User: The target is a ubiquitin-like domain-containing protein from Coriobacteriaceae, possibly just one domain of it: MAKVMFDVLLPSTGRHYDFWVPEDMPMQQVSQLVAEAMQVAEPDYYEAAPDAALMYVPTGEIQEPSATAAEIGFTDGDAFVLV

The starting nanobody is: QVQLQESGGGLVQAGGSLRLSCAASGNDKSLPNGGWYRQAPGKEREFVAAILDLDVEVYADSVKGRFTISRDNAKNTVYLQMNSLKPEDTAVYYCASGVYKYWGQGTQVTVSS

Predicted complex (target, then binder):
Amino acid sequence: MAKVMFDVLLPSTGRHYDFWVPEDMPMQQVSQLVAEAMQVAEPDYYEAAPDAALMYVPTGEIQEPSATAAEIGFTDGDAFVLV
Amino acid sequence: QVQLQESGGGLVQAGGSLRLSCAASGNDKSLPNGGWYRQAPGKEREFVAAILDLDVEVYADSVKGRFTISRDNAKNTVYLQMNSLKPEDTAVYYCASGVYKYWGQGTQVTVSS
């Protein structure tokens, strides 16, 4: 399964994390898995919420829920903030 | 009740590689989702890497491109392949599972120049 790497900033720690996620996964599902992974990684600083989202840094936008990284054209190293 | 056993630590020269293993026994729900943390003397424990559902992988930026996490569900084991090791990677490495509930005893990794 082809994966793409996102650079995700967690505001509560001020740190960046590299996430390898399937490029054909809907962005809503990606956001939920990233939130769950972040709660596992930083349980003292982050609690996953059902409405967690990845904001794409260059545009400040959250992607359509059903769109995939492959469809949008995201590539390795694209920057996001977990909101 | 889950028991985690880390192995694979040791002394290695800078630029070298080590492969850590974390084997679980008991309740096996924890290990498909497992992670690694590390703690150097005088520092807080920090996240290194985790592997989750659908093989989503997450890494701290400090190990980007050098470490790879994987798992073997048949063996209830999570692996951390550490390449291009630096002296800054020297720490006790801990395996964790079950959303931070279960921890191993730790394995020492020492990287000399």

Where do they meet?

Reply: With each chain numbered sequentially, not by an antibody scheme, the site spans the target's strand residues Lys3 and Tyr17 to Trp20, a helix including Leu33 to Ala41, and Pro43 in the following loop. The nanobody's CDR2 pairs with a strand, backbone to backbone, while its framework Tyr37 hydrogen-bonds to the helix end. All structures and binding outcomes here come from computation, not experiment.

User: What happens with D55R and V58I together?

Reply: The binder's Asp55 hydrogen-bonds through its backbone to the target's Lys3, and Val58 rests against the target's Tyr17 and Phe19. The mutant is a poorer predicted binder than the starting design. Those contacts survive, and the binder's Leu52 adds one with the target's Glu36. Charge repulsion at 55 or crowding at 58 could be responsible.

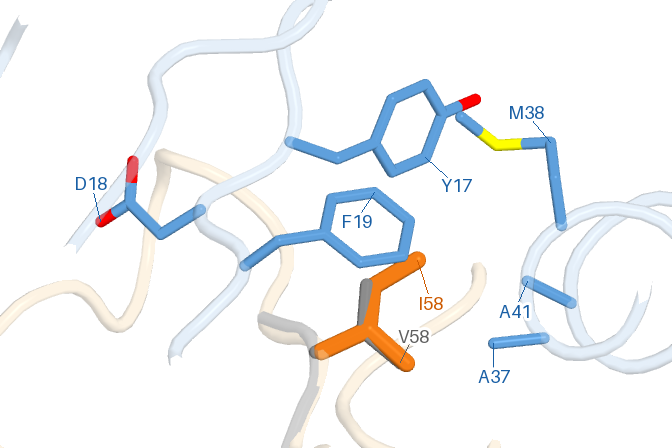
V58I beside the target's Tyr17 and Phe19, with the old side chain gray, the new one orange and target residues blue. Only one of the repeated predictions is pictured each time, with dashes for its possible hydrogen bonds; only those that persist from model to model count as bonds in the text.

User: And E57Y?

Reply: The binder's Glu57 forms a salt bridge with the target's Lys3 and a backbone hydrogen bond with its Trp20. Tyrosine makes a poorer predicted binder. It keeps the backbone bond and lies against both residues, but the salt bridge goes, as does Asp55's bond to Lys3. Packing apparently cannot replace the charge pair.

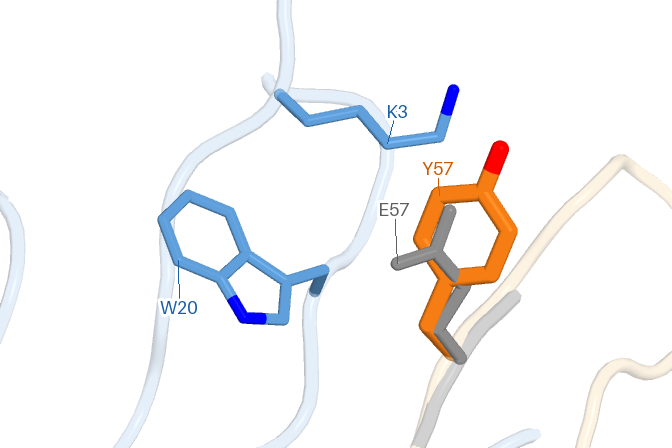
E57Y with the target's Lys3 and Trp20.

User: What about L31I with Y100N?

Reply: Leu31 in CDR1 has no consistent contact, while Tyr100 in CDR3 leans on the target's Pro43. This mutant is a better predicted binder and becomes the best design so far. Asn100 hydrogen-bonds to the backbone of the target's Val40, and the binder's Tyr59 gains packing against the target's Asp18. Ile31 still has no steady partner, making Asn100 the likelier cause, though neither mutation is tested alone.

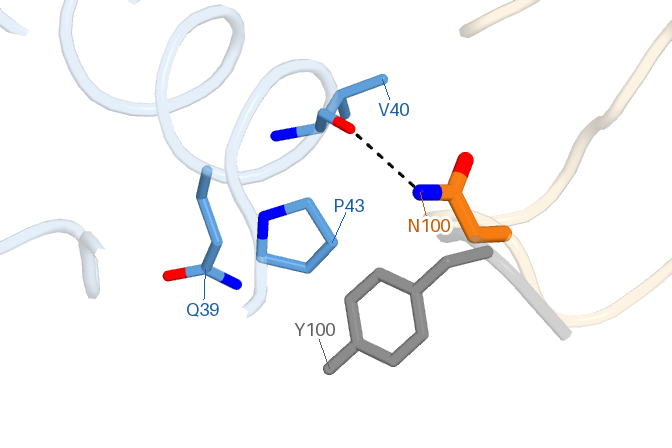
Y100N near the target's Gln39, Val40 and Pro43.

User: How do D55S and V56A fare on that design?

Reply: Asp55 has its backbone bond to the target's Lys3, and Val56 touches the target's Val21 and Leu33. The pair gives a poorer predicted binder. Ser55 keeps the bond, but Ala56 reaches only Leu33. Reduced hydrophobic contact is a plausible cost, although serine may contribute.

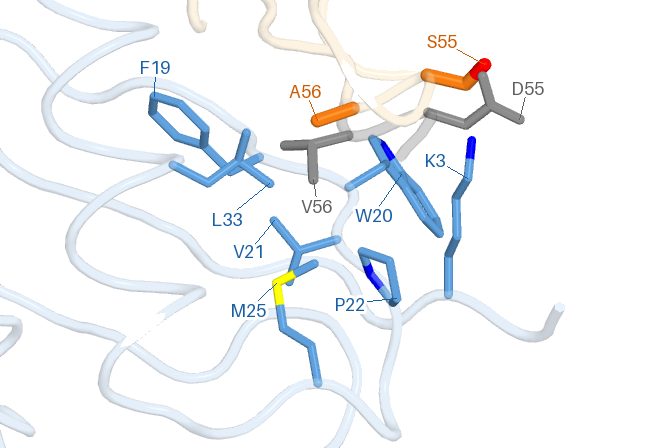
D55S and V56A with target residues including Lys3, Val21 and Leu33.

User: Suppose E57F is combined with V58G?

Reply: Glu57 pairs with the target's Lys3 and both bonds to and packs against its Trp20; Val58 meets the target's Tyr17 and Phe19. The result is a far poorer predicted binder. No reliable bound arrangement emerges, so new contacts cannot be read. Losing a charge pair and a hydrophobic anchor together may be too much.

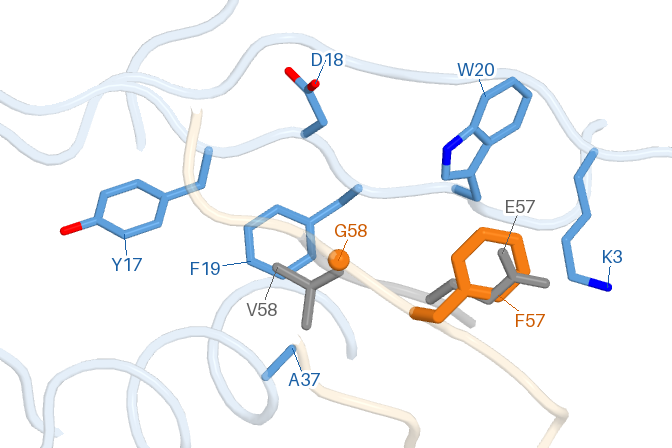
E57F and V58G with the target's Lys3 and Tyr17 to Trp20.

User: What does L52A do?

Reply: Leu52, in CDR2, sits against Ala37 on the target's helix. Alanine yields a better predicted binder, now the best design so far. It still touches Ala37, while the binder's Asn33 gains the target's Val40. The binder's Leu54 shifts from the target's Met25 to Leu33, and Asn100 loses its hydrogen bond. A smaller side chain may let the binder settle more comfortably against the helix.

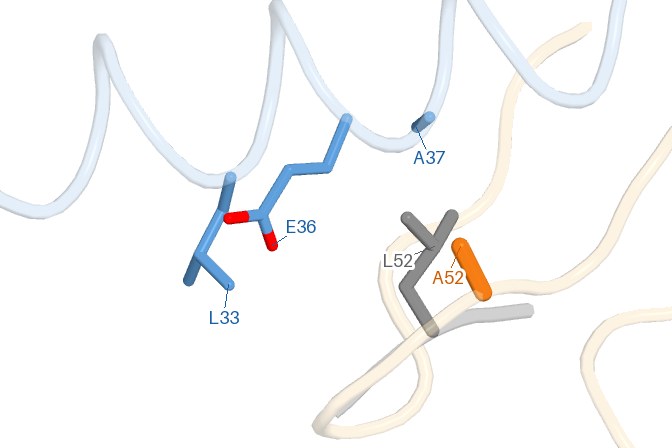
L52A facing the target's Leu33, Glu36 and Ala37.

User: How about D55N?

Reply: Asp55 reaches the target's Lys3 through its backbone. The mutant is an equally good predicted binder, or nearly so, and aspartate stays. Asn55 makes the same bond and has a similar shape, suggesting that negative charge is dispensable here.

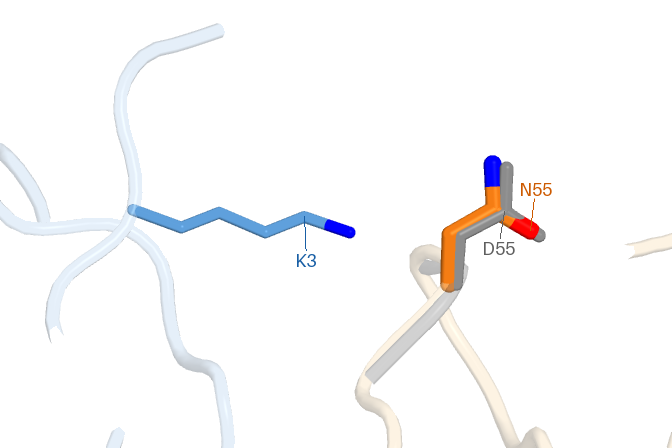
D55N beside the target's Lys3.

User: And Y59E?

Reply: The binder's Tyr59 shares a backbone hydrogen bond with the target's Asp18 and lies against its Trp20. Glutamate makes this a much poorer predicted binder. The backbone bond remains, but the Trp20 contact disappears and a negative charge sits near Asp18. Both the missing ring and repulsion probably hurt.

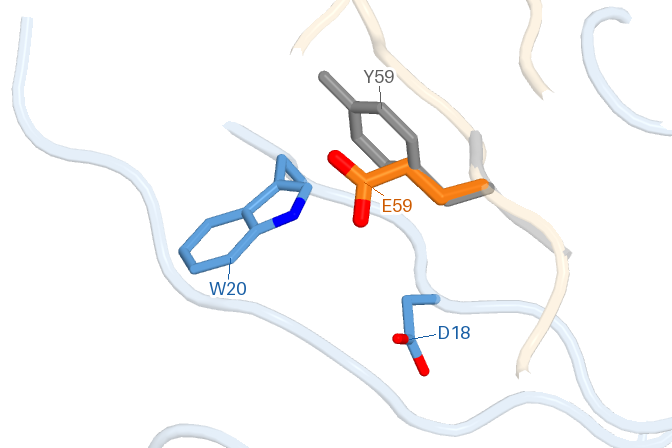
Y59E with the target's Asp18 and Trp20.

User: What if position 55 gets a longer acid, D55E?

Reply: Again the existing contact is the backbone bond to the target's Lys3. This one is a poorer predicted binder. The bond persists and the binder's Val56 even gains the target's Val21, so contacts don't explain it. Since asparagine is tolerated, the loop may prefer aspartate's shape.

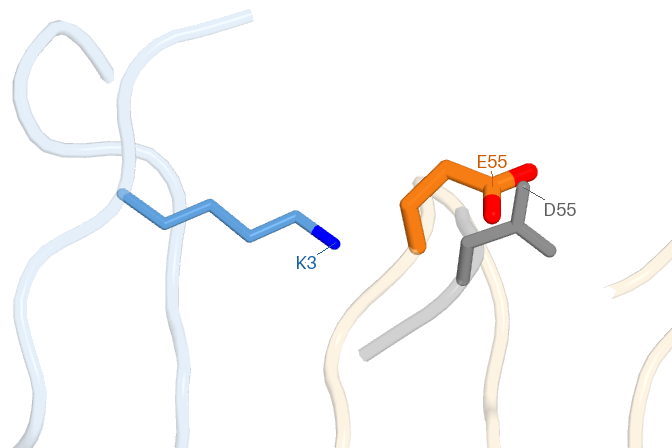
D55E next to the target's Lys3.

User: What comes of E57G?

Reply: Glu57's side chain engages the target's Lys3 and Trp20. Without it, the design is a poorer predicted binder. Only the backbone bond to Trp20 remains, which suggests that strand pairing alone does not supply this position's full contribution.

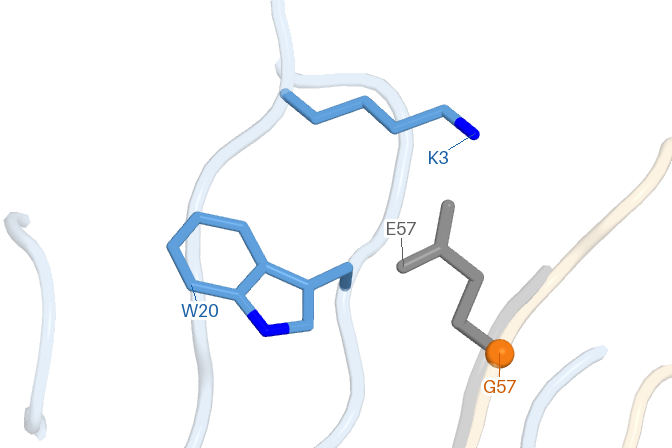
E57G with the target's Lys3 and Trp20.

User: And E57L together with V58A?

Reply: These replace the partner of the target's Lys3 and Trp20 and the valine against its Tyr17 and Phe19. A far poorer predicted binder results. Leu57 keeps both Trp20 interactions but cannot form a salt bridge, and Ala58 touches only Phe19. The two losses probably add up.

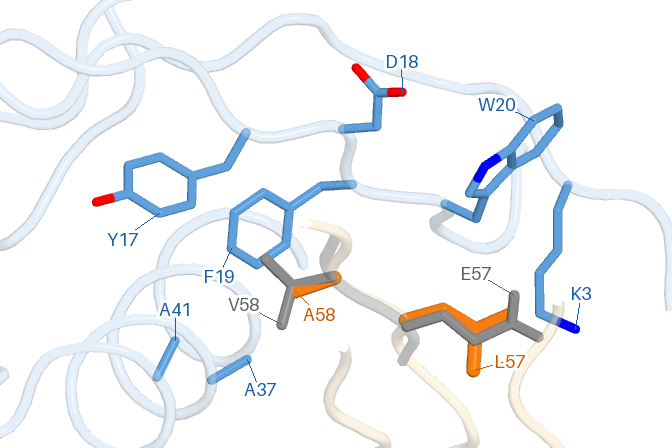
E57L and V58A with target residues including Lys3, Tyr17, Phe19 and Trp20.

User: What about V58G alone?

Reply: Val58 nestles against the rings of the target's Tyr17 and Phe19. With glycine, the mutant is a much poorer predicted binder. Gly58 only grazes the target's Asp18 and Phe19, and the binder's Tyr37 loses its bond to the target's Ala41. New contacts from the binder's Leu54, Val99 and Asn100 don't compensate. Glycine likely leaves a cavity and loosens the strand.

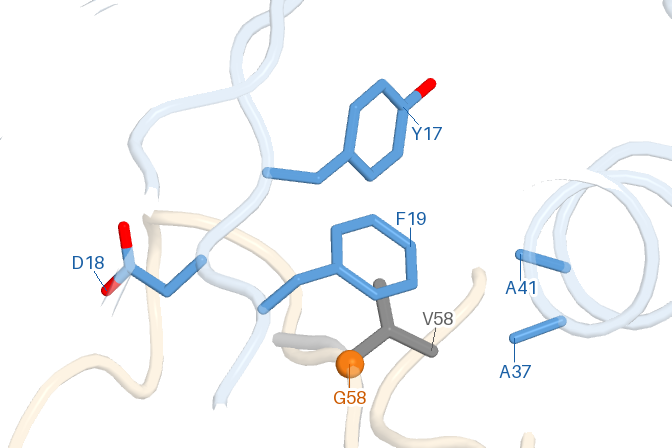
V58G near the target's Tyr17, Asp18, Phe19 and Ala41.

User: How does the proline pair D55P and V58P do?

Reply: Asp55 bonds to the target's Lys3, and Val58 contacts its Tyr17 and Phe19. The double mutant is a poorer predicted binder. Pro55 retains the bond and adds the target's Leu33, while Pro58 trades Tyr17 for the target's Ala37. Neighboring contacts shuffle, and the binder's Tyr37 loses its bond to the target's Val40. The rigid rings may distort CDR2, though their separate effects are unknown.

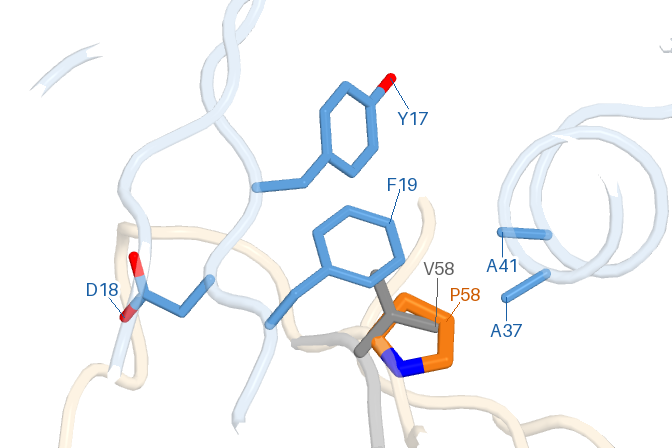
V58P among the target's Tyr17, Phe19 and Ala37.

User: And V58A by itself?

Reply: Valine spans the target's Tyr17 and Phe19. Alanine gives a poorer predicted binder, though less severely than glycine. It keeps Phe19 and loses Tyr17, so the series suggests that filling this space matters. The milder drop also implies that E57L contributes to the earlier pair's large one.

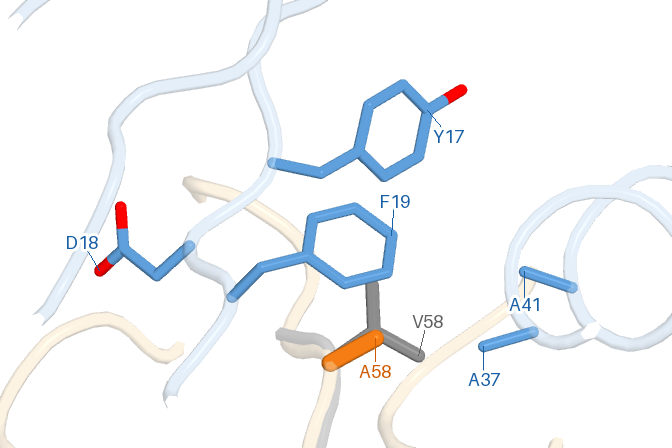
V58A facing the target's Tyr17 and Phe19.

User: What does Y59R bring?

Reply: Tyr59 has a backbone bond to the target's Asp18 and a ring against its Trp20. Arginine makes a far poorer predicted binder. Both contacts remain, so they don't account for the drop. With either charge faring badly, the position probably favors a neutral aromatic ring.

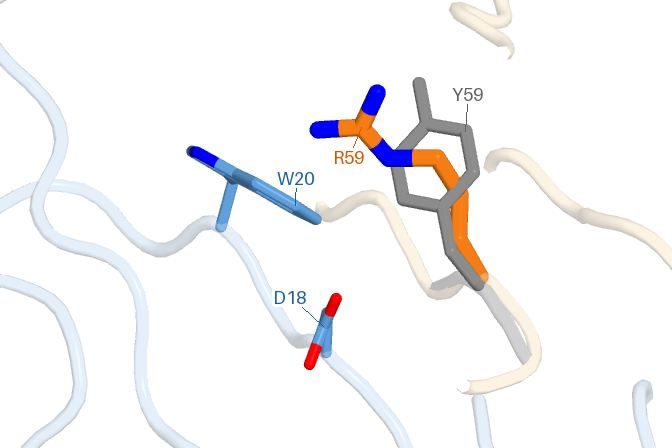
Y59R beside the target's Asp18 and Trp20.

User: What about E57A?

Reply: Glu57 supplies the salt bridge to the target's Lys3 and packing on its Trp20. This mutant is a much poorer predicted binder. Ala57 keeps only the backbone bond, although the binder's Leu54 and Lys101 gain the target's Met25 and Pro43, respectively. Every replacement at 57 removes the charge, the likely common cost, but why alanine fares worse than glycine is unclear.

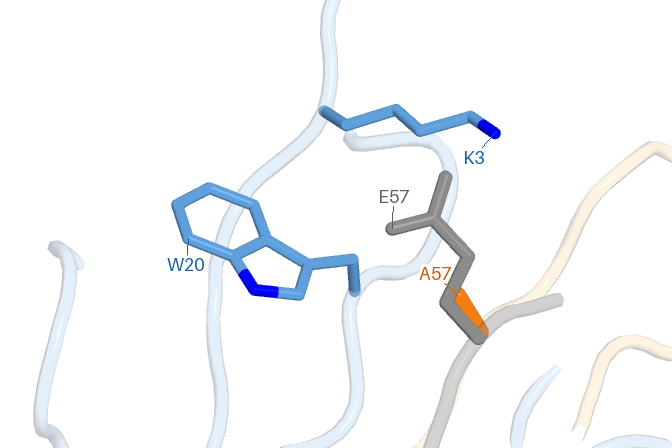
E57A with the target's Lys3 and Trp20.

User: And V99F?

Reply: Val99, in CDR3, only brushes the target's Gln39 and Pro43. Phenylalanine produces a better predicted binder, which becomes the best design so far. Its ring covers the target's Gln39, Val40 and Pro43, and the binder's Ala50 gains the target's Ala41. The larger side chain probably buries surface at the helix end that valine can hardly reach.

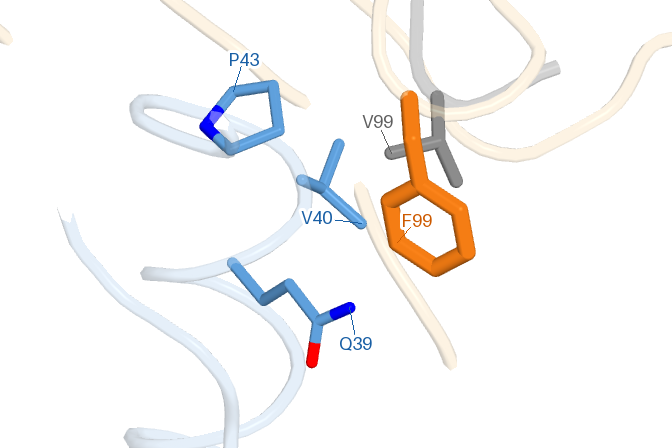
V99F near the target's Gln39, Val40 and Pro43.

User: How does N100L compare?

Reply: Asn100 now rests on the target's Pro43. The mutant is neither a clearly better nor a poorer predicted binder, so asparagine stays. Leucine keeps that contact, and the binder's Ala52 adds the target's Val40. A polar side chain seems unnecessary at 100 in this design.

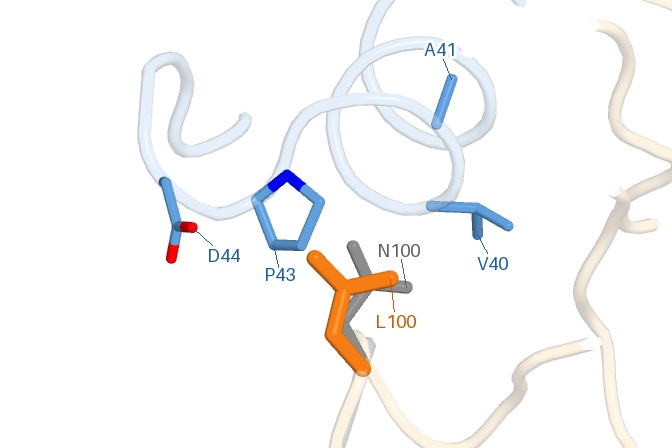
N100L with the target's Val40, Ala41, Pro43 and Asp44.

User: Which design comes out best overall?

Reply: The one carrying L31I, L52A, V99F and Y100N, a far better predicted binder than the start, with a confidently modelled interface: QVQLQESGGGLVQAGGSLRLSCAASGNDKSIPNGGWYRQAPGKEREFVAAIADLDVEVYADSVKGRFTISRDNAKNTVYLQMNSLKPEDTAVYYCASGFNKYWGQGTQVTVSS

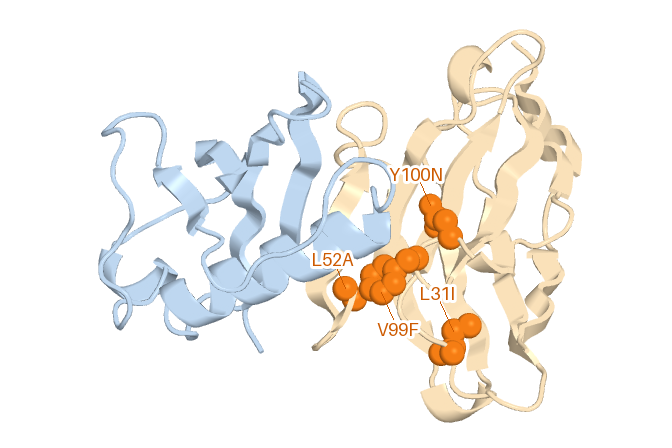
The final complex, with the target pale blue, the binder pale orange and side chains that differ from the start as orange spheres.

User: So what does this target want from a binder?

Reply: The predictions favor a CDR2 strand paired with the target's Asp18 and Trp20 and carrying three particular side chains: glutamate at 57 for the target's Lys3, valine at 58 for its Tyr17 and Phe19, and tyrosine at 59 for its Trp20. Along the target's helix, they favor small alanine at 52 and a large aromatic at 99. Position 55 accepts aspartate or asparagine, and 100 asparagine or leucine. The binder's Tyr37 and Phe47 also contact the helix end, but are untested.

The predictions argue against removing the charge at 57, shrinking 58, placing a charged residue at 59 or lengthening the acid at 55. Less certainly, because they appear only in combinations, they also disfavor prolines at 55 and 58 and a smaller residue at 56.